# A Two-Helix Minibinder on a Basic Helix of a Bacterial Rrf2-Family Regulator

The target was a bacterial transcriptional regulator of the BadM/Rrf2 family, a group of proteins that bind DNA to control genes. The sequence modelled may be one domain of the full protein.

Target sequence: MAVNTQFSIAVHILAGLGYRCGGNVTSSTLAHSVNTSPSFVRRILAKLSKARLVHTTTGKTGACCLARDPANITLLEVYQAVDAPKAFAIHKYNAQKPCPVSCQIKSSLEGVLHKTQQSLENSLAKITLADVISDLKRK

The site lay mainly on a target helix running from Pro38 to Lys50, rich in positive charge: Arg42, Arg43, Lys47 and Lys50 all belong to it. Ser39, Phe40 and Ala46 offered smaller or less polar surface between them. Beyond the helix, Arg52, Thr56 and the loop through Gly59 and Lys60 completed the site.

The binder was a minibinder of 72 residues, whose first two helices faced the target.

Starting binder sequence: SEEFERIMREYHELFDDFALLDSDDQKEFLRLADRQHELEMAYKNGGGSVEEARSIYDRMLALVEEAKRRAQ

Predicted complex (target, then binder):
């Protein structure tokens, strides 16, 4: 199962903004660092701006900075900001009577996957952008 | 195609006015932007629909233009 790369790119962008204490960074510089198109970066920045994680200026330069201290930004907030897909999805099917498993497994799996997804989100809620930046600076 | 590439460059510029949109329109704008990104990726692999890309651009532009009218 492929996880959407928007989450990792968003963390990369935010770490780039936070790594350069107090500096504004352009969307072009971020696109180069991530190795992707400027339009993709602008799309992710818009999601981060809607979630109040970055401030962006209008105009062609696309200068941006963090909206909050990295210690106050959790990776869960970033995950939610980019609408990252759930870790697992239930296959779509029509129940095949009279098989009791086919008729009933969906609700059981919904419970299992809900609990699993909550554990993933709880883990992300414990990691801050500051933790990521600190790790980068030890190298 | 030159038209597809032109649409993508103009679409990129619409993000300059994203902050003017209200919350509901920001959600719709981003939904359309996600679809436009899919078309851009398909185009690099020989697919993609210029007609759909233009339609999406027009819808995104309409959101921005209405927001600019309200801001006056």
């Amino acid at each position: 199962m492929a996880v959407n790369t928007q989450f990792s790119i968003a963390v990369h962008i935010l770490a780039g903004l936070g790594y350069r204490c107090g500096g504004n960074v352009t969307s072009s510089t971020l696109a180069h660092s991530v190795n992707t198109s400027p339009s993709f970066v602008r799309r992710i920045l818009a999601k981060l701006s809607k979630a109040r994680l970055v401030h962006t200026t209008t105009g062609k330069t696309g200068a941006c900075c963090l909206a909050r201290d990295p210690a106050n930004i959790t990776l869960l907030e970033v995950y939610q900001a980019v609408d990252a897909p759930k870790a697992f999805a239930i296959h779509k099917y029509n129940a095949q009577k009279p098989c009791p498993v086919s008729c009933q497994i969906k609700s059981s799996l919904e419970g299992v996957l809900h609990k699993t997804q909550q554990s993933l989100e709880n883990s992300l809620a414990k990691i801050t952008l500051a933790d990521v930046i600190s790790d980068l600076k030890r190298k | 195609s030159e038209e597809f590439e032109r649409i993508m460059r103009e679409y990129h510029e619409l993000f300059d006015d994203f902050a003017l949109l209200d919350s509901d329109d920001q959600k719709e704008f981003l939904r359309l932007a996600d679809r436009q990104h899919e078309l851009e990726m398909a185009y690099k692999n020989g697919g993609g629909s210029v007609e759909e890309a233009r339609s999406i651009y027009d819808r995104m532009l309409a959101l921005v233009e209405e927001a600019k009218r309200r801001a006056q």

In the starting model, binder Phe15 and Phe18 lay against the target helix, while binder Asp16 and Asp34 formed salt bridges with its basic residues. Structures and outcomes alike were computed, not measured: each effect on binding was a call made from how a structure prediction model rated the interface. Each candidate was compared with the reference, meaning the best design so far, which at first was the starting binder.

## 1. F15H/A33E

This candidate changed two binder residues. Phe15, on helix 1, packed against target Arg42, Arg43 and Ala46; Ala33, on helix 2, packed against target Arg43. Histidine replaced the first and glutamate the second.

The binder bearing F15H/A33E was predicted to underperform the reference by a wide margin, so the starting design remained the reference. The model no longer placed the binder reliably, leaving no new contacts to read. A likely reason is that histidine is smaller and more polar than phenylalanine, though A33E may have contributed.

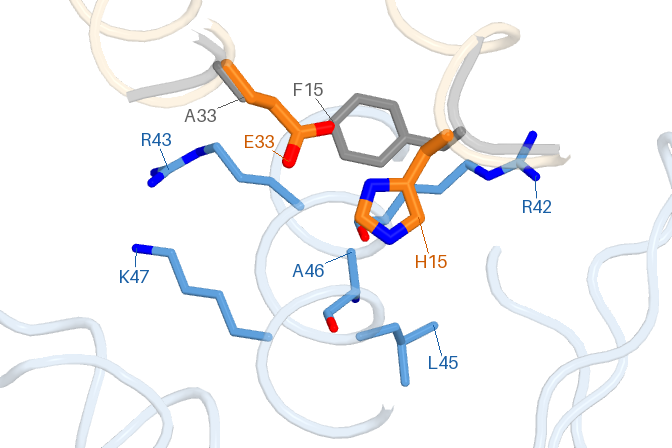
Close-up of F15H/A33E laid onto the earlier pose, with the old side chains gray, the new ones orange and target residues including Arg42, Arg43 and Ala46 blue. The close-ups each come from a single predicted structure, whose polar contacts are dashed; the text counts only contacts that most of the models share.

## 2. A19N/L30I

Ala19, on binder helix 1, had no steady contact with the target. Leu30, on binder helix 2, packed against target Lys47. The candidate placed asparagine at 19 and isoleucine at 30.

A19N/L30I was predicted to improve binding, and both changes were carried into the reference. The Asn19 side chain hydrogen-bonded with target Thr56, at both its backbone and its side chain. Ile30 packed against Ala46, Lys47 and Lys50, and the neighbouring binder Lys27 now packed against Lys50. The added contacts plausibly account for the gain, but the two changes were not separated.

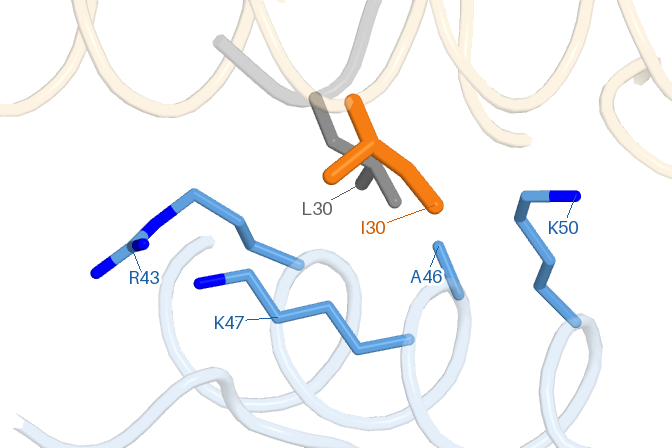
Close-up of L30I beside target residues Arg43, Ala46, Lys47 and Lys50.

## 3. F15M/N19D

Here binder Phe15, still packed against target Arg42, Arg43 and Ala46, became methionine. Binder Asn19, hydrogen-bonded to target Thr56, became aspartate.

If F15M/N19D is applied to the binder, binding is predicted to go down sharply; the reference was unchanged. No dependable placement survived from which to judge the new side chains. Methionine is nonpolar but lacks an aromatic ring, and aspartate brings a charge where asparagine is neutral. Either difference could matter, and this candidate cannot apportion the loss.

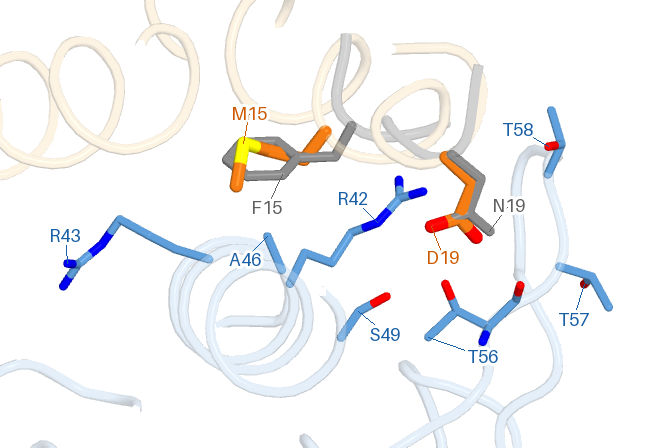
Close-up of F15M/N19D laid onto the earlier pose, near target residues including Arg42, Arg43, Ala46 and Thr56.

## 4. N19L/I30L

Binder Asn19, with its hydrogen bonds to target Thr56, was changed to leucine. Binder Ile30, packed against target Ala46, Lys47 and Lys50, was returned to the leucine of the starting design.

The N19L/I30L variant's binding to the target was predicted to fall far short of the reference, which stayed in place. The interface could not be modelled with confidence. Since Leu30 had been present in the starting design, N19L is the likelier culprit: a leucine side chain cannot form hydrogen bonds with Thr56. That remains an inference, as the changes were made together.

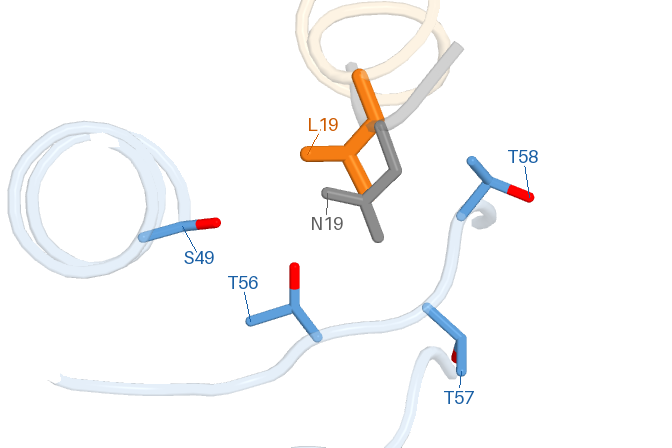
Close-up of N19L beside target residues Ser49, Thr56, Thr57 and Thr58.

## 5. K27F/A33L

Both changes fell on binder helix 2. Lys27, which packed against target Lys50, became phenylalanine, and Ala33, which packed against target Arg43, became leucine.

With K27F/A33L introduced, the predicted affinity of the binder for the target fell steeply, and the reference was kept. The model gave no trustworthy position for either new side chain. Both are bulky and nonpolar, and at position 33 the extra size over alanine may have been hard to fit against the target.

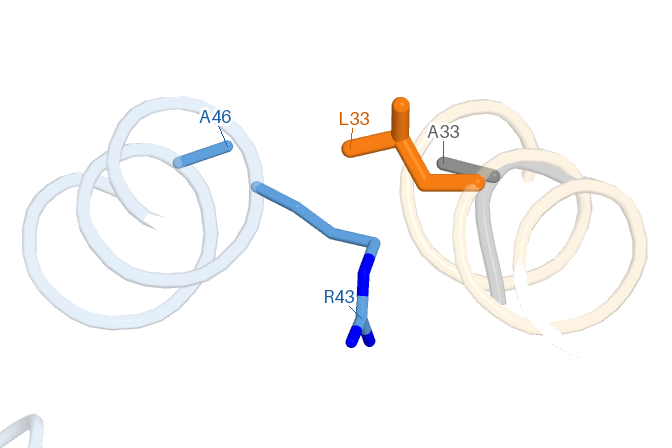
Close-up of A33L laid onto the earlier pose, near target residues Arg43 and Ala46.

## 6. H12Y/A33Y

Binder His12, on helix 1, packed against target Ser39, and binder Ala33 packed against target Arg43. Tyrosine replaced both.

The H12Y/A33Y change was predicted to hurt binding badly, so neither tyrosine was carried forward. The binder's placement became too uncertain to assign contacts. As with the earlier replacements of Ala33, the new side chain was much larger than alanine, and crowding is a reasonable suspicion. The separate effect of H12Y is unknown.

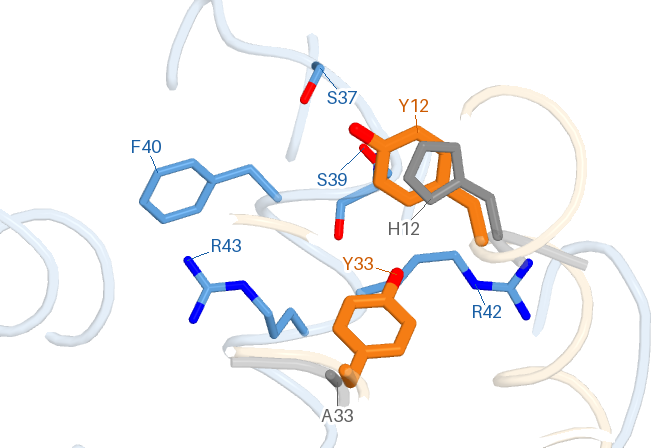
Close-up of H12Y/A33Y laid onto the earlier pose, near target residues including Ser39, Phe40 and Arg43.

## 7. F15L/F18M

This candidate altered both phenylalanines of binder helix 1 that faced the target. Phe15, against target Arg42, Arg43 and Ala46, became leucine; Phe18, against target Ala46, became methionine.

The binder bearing F15L/F18M was predicted to perform far worse than the reference, which did not change. No contacts could be assigned with confidence. Both replacements are nonpolar, so the shared loss is that of the aromatic rings, a probable though unproven cause.

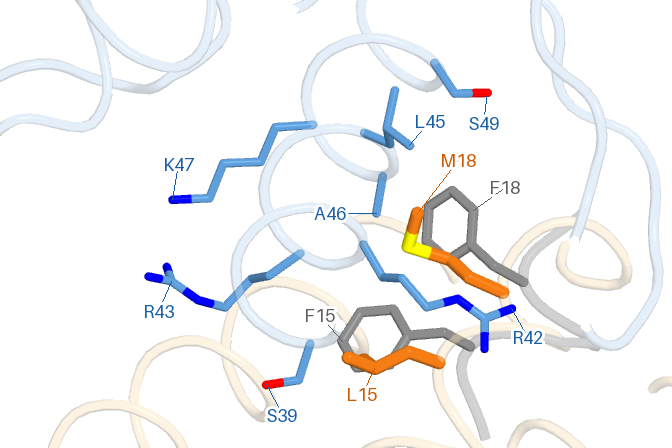
Close-up of F15L/F18M laid onto the earlier pose, near target residues including Arg42, Arg43 and Ala46.

## 8. F15H/D34K

Histidine was again placed at binder position 15, where Phe15 packed against target Arg42, Arg43 and Ala46. On binder helix 2, Asp34, in salt bridges with target Arg43 and Lys47, became lysine.

F15H/D34K was predicted to weaken binding severely, and the reference stood. The modelled complex was too unsure to show what replaced the old contacts. D34K puts a positive charge where a negative one had faced two basic target residues, so repulsion is expected. F15H had also accompanied a large loss before, so the blame cannot be divided.

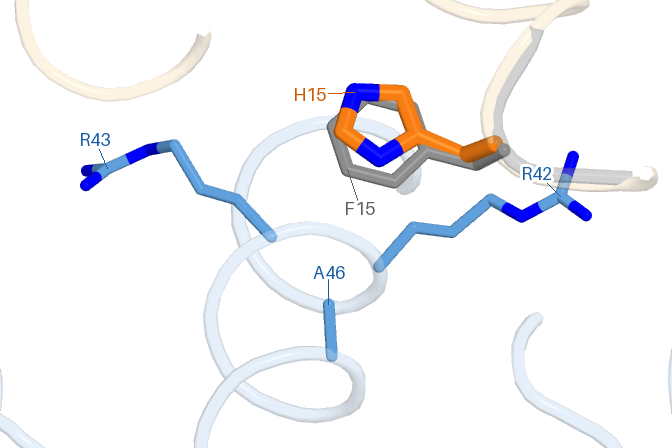
Close-up of F15H laid onto the earlier pose, near target residues Arg42, Arg43 and Ala46.

## 9. F15H/N19A

Binder Phe15, on target Arg42, Arg43 and Ala46, was changed to histidine once more. Binder Asn19, hydrogen-bonded to target Thr56, was returned to the alanine of the starting design.

If F15H/N19A is applied to the binder, binding is predicted to drop by a large amount; the reference was retained. Again the model offered no reliable interface. Ala19 had been present in the starting design, whose interface could be modelled, so F15H probably accounts for much of the loss.

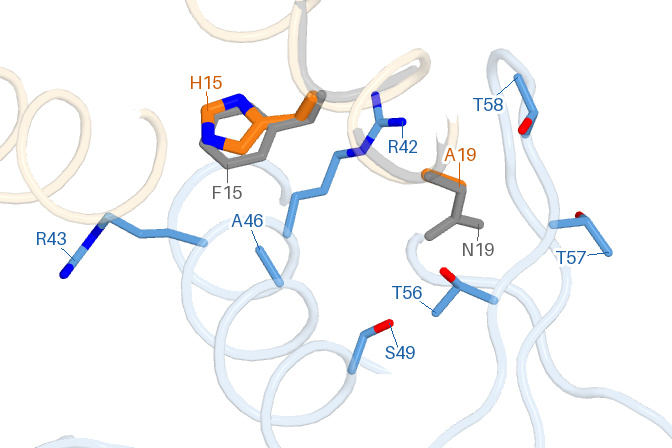
Close-up of F15H/N19A laid onto the earlier pose, near target residues including Arg42, Arg43, Ala46 and Thr56.

## 10. H12S/S23E

Binder His12 packed against target Ser39. Binder Ser23, at the start of the second helix, hydrogen-bonded with target Lys50 through both its backbone and its side chain. Serine was placed at 12 and glutamate at 23.

The H12S/S23E variant's binding to the target was predicted to outperform the reference, and both changes were carried forward. Ser12 still packed against Ser39, and its backbone formed a hydrogen bond with Arg42. Glu23 made only slight contact with Lys50. Its negative charge may nonetheless suit this basic surface, but the pair was not split, so neither change earns sole credit.

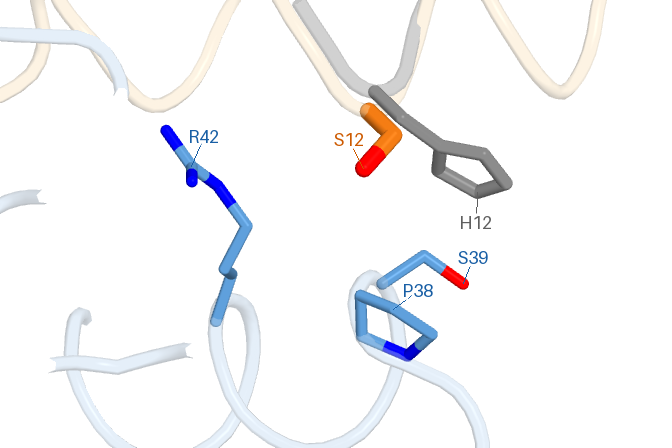
Close-up of H12S beside target residues Pro38, Ser39 and Arg42.

## 11. F18M/K27Q

Binder Phe18, packed against target Ala46, became methionine. Binder Lys27, packed against target Lys50, became glutamine.

With F18M/K27Q introduced, the predicted affinity of the binder for the target fell heavily, and the reference was left as it was. This time the contacts remained visible: Met18 still packed against Ala46, and Gln27 against Lys50. The listed contacts therefore do not explain the loss. The missing aromatic ring at position 18 is one possible factor.

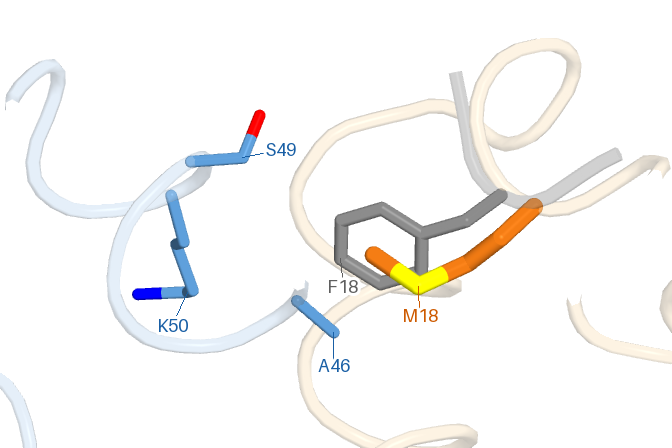
Close-up of F18M beside target residues Ala46, Ser49 and Lys50.

## 12. Q26K/H37Q

On binder helix 2, Gln26 lay at the edge of contact with target Lys50, and His37 packed against target Phe40 and Arg43 while also hydrogen-bonding with Arg43. They became lysine and glutamine.

The Q26K/H37Q change was predicted to be neutral for binding, and it was not carried forward. Lys26 still only grazed Lys50. Gln37 kept its packing against Phe40 and Arg43 but lost the hydrogen bond. Retained packing may be why the exchange cost so little.

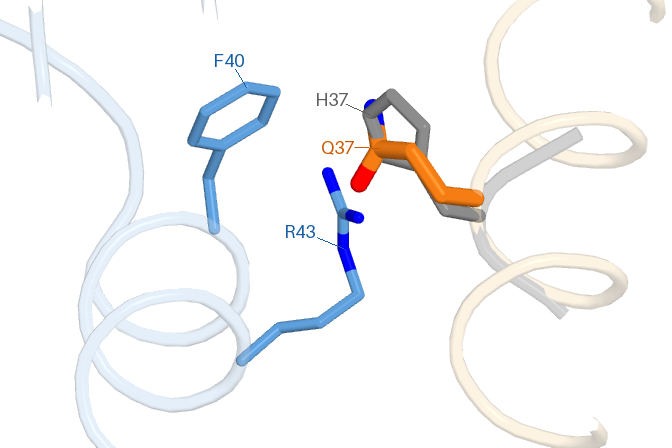
Close-up of H37Q beside target residues Phe40 and Arg43.

## 13. K27D/H37Q

Binder Lys27, against target Lys50, became aspartate. The change of binder His37 to glutamine was repeated, at the position touching target Phe40 and Arg43.

The binder bearing K27D/H37Q was predicted to perform much like the reference, which was kept. Asp27 formed a salt bridge with Lys50, as expected of opposite charges, and binder Glu23 gained one with the same lysine. Binder Tyr11 also packed against Ser39. Gln37 kept its packing but not its hydrogen bond. Why the extra contacts brought no overall gain is unclear.

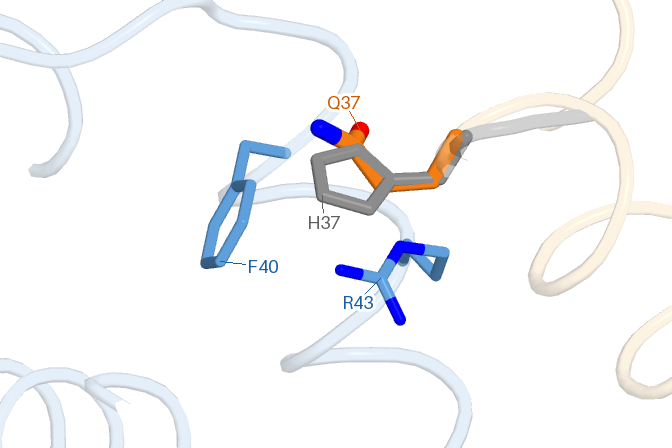
Close-up of H37Q, here modelled together with K27D, beside target residues Phe40 and Arg43.

## 14. F15I/D16E

Binder Phe15 packed against target Arg42, Arg43 and Ala46. Its neighbour Asp16 formed a salt bridge with target Arg42, packed against target Gly59 and shared a backbone hydrogen bond with it. Isoleucine and glutamate took their places.

F15I/D16E was predicted to weaken binding greatly, leaving the reference unchanged. No settled interface emerged. Isoleucine has no aromatic ring, and glutamate, though it keeps the charge, is longer than aspartate; either may have disturbed a closely packed region.

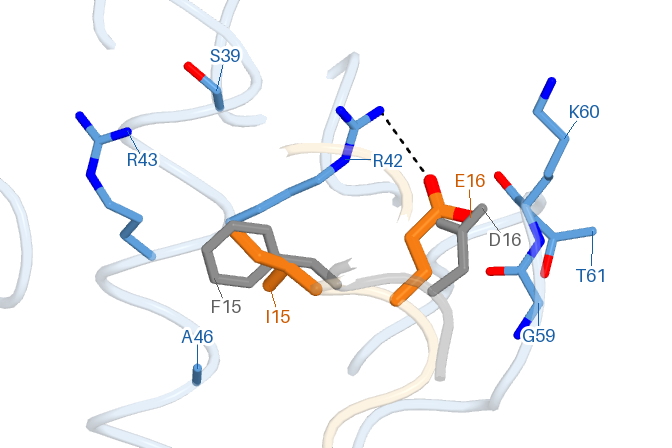
Close-up of F15I/D16E beside target residues including Arg42, Arg43, Ala46 and Gly59.

## 15. E23L/E40L

Two glutamates on binder helix 2 became leucine. Glu23 had slight contact with target Lys50, and Glu40 had slight contact with target Ser39.

If E23L/E40L is applied to the binder, binding is predicted to fall by a wide margin, and the reference was maintained. The binder could not be placed with assurance. Such light contacts would not by themselves foretell so large a loss. Removing two negative charges close to a basic surface may have played a part.

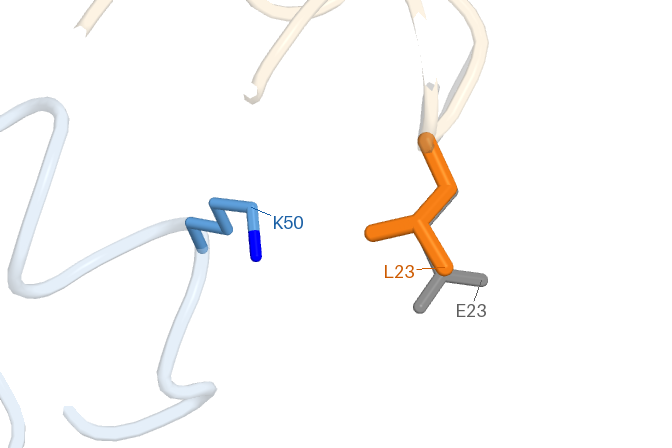
Close-up of E23L laid onto the earlier pose, near target residue Lys50.

## 16. E13D/H37Q

Binder Glu13, on helix 1, had no steady target contact and became aspartate. Binder His37, packed against target Phe40 and Arg43 and hydrogen-bonded to Arg43, became glutamine.

The E13D/H37Q variant's binding to the target was predicted to parallel that of the reference, so neither change was adopted. Asp13 came only marginally into contact with Arg42. Gln37 again kept the packing without the hydrogen bond, and binder Lys27 lost its contact with Lys50. The modest shifts are consistent with a level result.

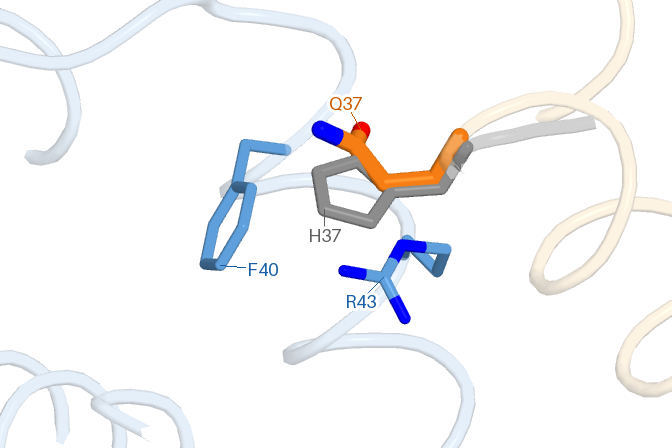
Close-up of H37Q, here modelled together with E13D, beside target residues Phe40 and Arg43.

## 17. K27A/M41E

Binder Lys27, packed against target Lys50, became alanine. Binder Met41, farther along helix 2 and without steady target contact, became glutamate.

With K27A/M41E introduced, the predicted affinity of the binder for the target rose, and both changes entered the reference. Ala27 made only slight contact with Lys50, and Glu41 had no steady contact at all. The contacts do not explain the improvement, nor can it be assigned to one change.

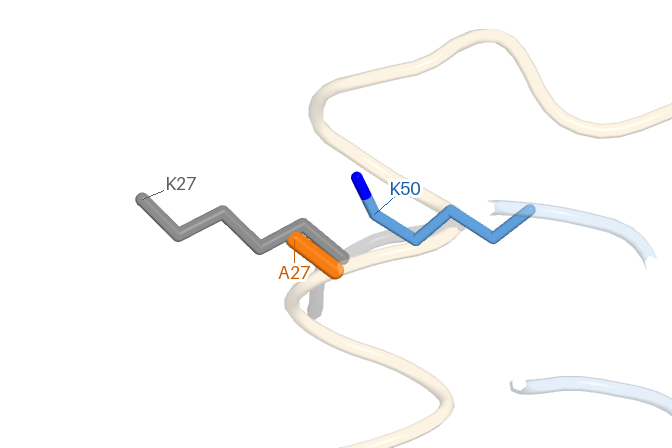
Close-up of K27A beside target residue Lys50.

## 18. S12N/Q26K

Binder Ser12 packed against target Ser39 and, through its backbone, hydrogen-bonded with target Arg42. Binder Gln26 now packed against target Lys50. Asparagine replaced the serine and lysine the glutamine.

The S12N/Q26K change was predicted to be neutral for binding, and the reference stayed the same. Asn12 kept the earlier contacts and added a side-chain hydrogen bond to the backbone of Ser39. Lys26 had no steady contact, and binder Phe15 no longer packed against Ala46. Gains and losses may have offset one another.

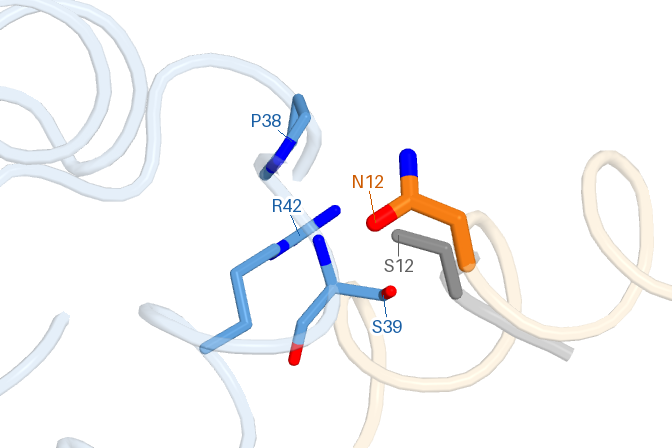
Close-up of S12N beside target residues Pro38, Ser39 and Arg42.

## 19. E2S/A27D

Binder Glu2, near the start of helix 1, had no steady target contact and became serine. Binder Ala27, in slight contact with target Lys50, became aspartate.

The binder bearing E2S/A27D was predicted to perform on a par with the reference, and neither change was kept. Ser2 remained without steady contact. Asp27 packed against Lys50 and formed a salt bridge with it, as did binder Glu23, while binder Glu40 hydrogen-bonded with Ser39. As at this position before, an added salt bridge did not translate into a predicted gain.

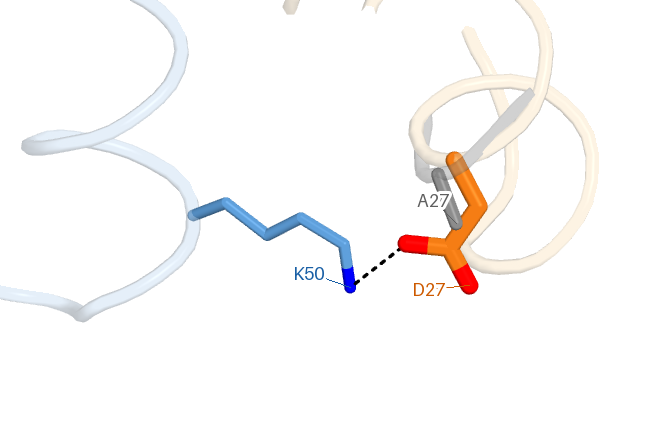
Close-up of A27D beside target residue Lys50.

## The resulting design

The best design overall was the reference set by K27A/M41E. It carried H12S, A19N, S23E, K27A, L30I and M41E, and was predicted to bind far better than the starting binder. In its confidently modelled interface, binder Glu23 formed a salt bridge with target Arg52.

Final binder sequence: SEEFERIMREYSELFDDFNLLDEDDQAEFIRLADRQHELEEAYKNGGGSVEEARSIYDRMLALVEEAKRRAQ

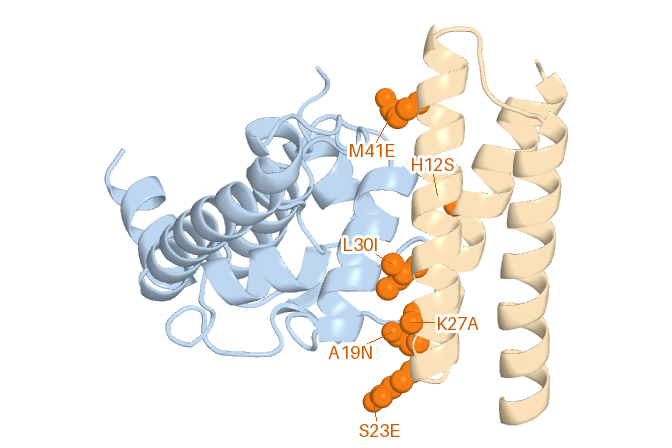
The whole final complex, with the target pale blue, the binder pale orange and the side chains that differ from the start shown as orange spheres.

## What this target wants from a binder

The predictions favor an aromatic, nonpolar core on binder helix 1. Phenylalanine at 15 lies against Arg42, Arg43 and Ala46; histidine, methionine, leucine and isoleucine there all accompanied large predicted losses, though always alongside another change. Phenylalanine at 18, against Ala46, looks similarly valuable, since both candidates with methionine fared far worse.

Around that core, acidic side chains suit the basic helix. Aspartate at 16 pairs with Arg42, and aspartate at 34 with Arg43 and Lys47. Their replacements were tested only beside changes at Phe15, so their separate worth is unproven. Glutamate at 23 is favored with similar caution. More charge is not automatically better: aspartate at 27 paired with Lys50 without a predicted gain, and alanine there belongs to the best design.

Asparagine at 19 is favored for its hydrogen bonds with Thr56, and isoleucine at 30 for its packing on Ala46, Lys47 and Lys50, though they arrived together. Position 33 seems to want a side chain as small as alanine, as glutamate, leucine and tyrosine all coincided with large losses. Position 12 accepts serine or asparagine near Ser39, and position 37 accepts histidine or glutamine against Phe40 and Arg43.

What the predictions advise against is replacing the two phenylalanines, enlarging position 33, or trading Asp34 for a positive charge.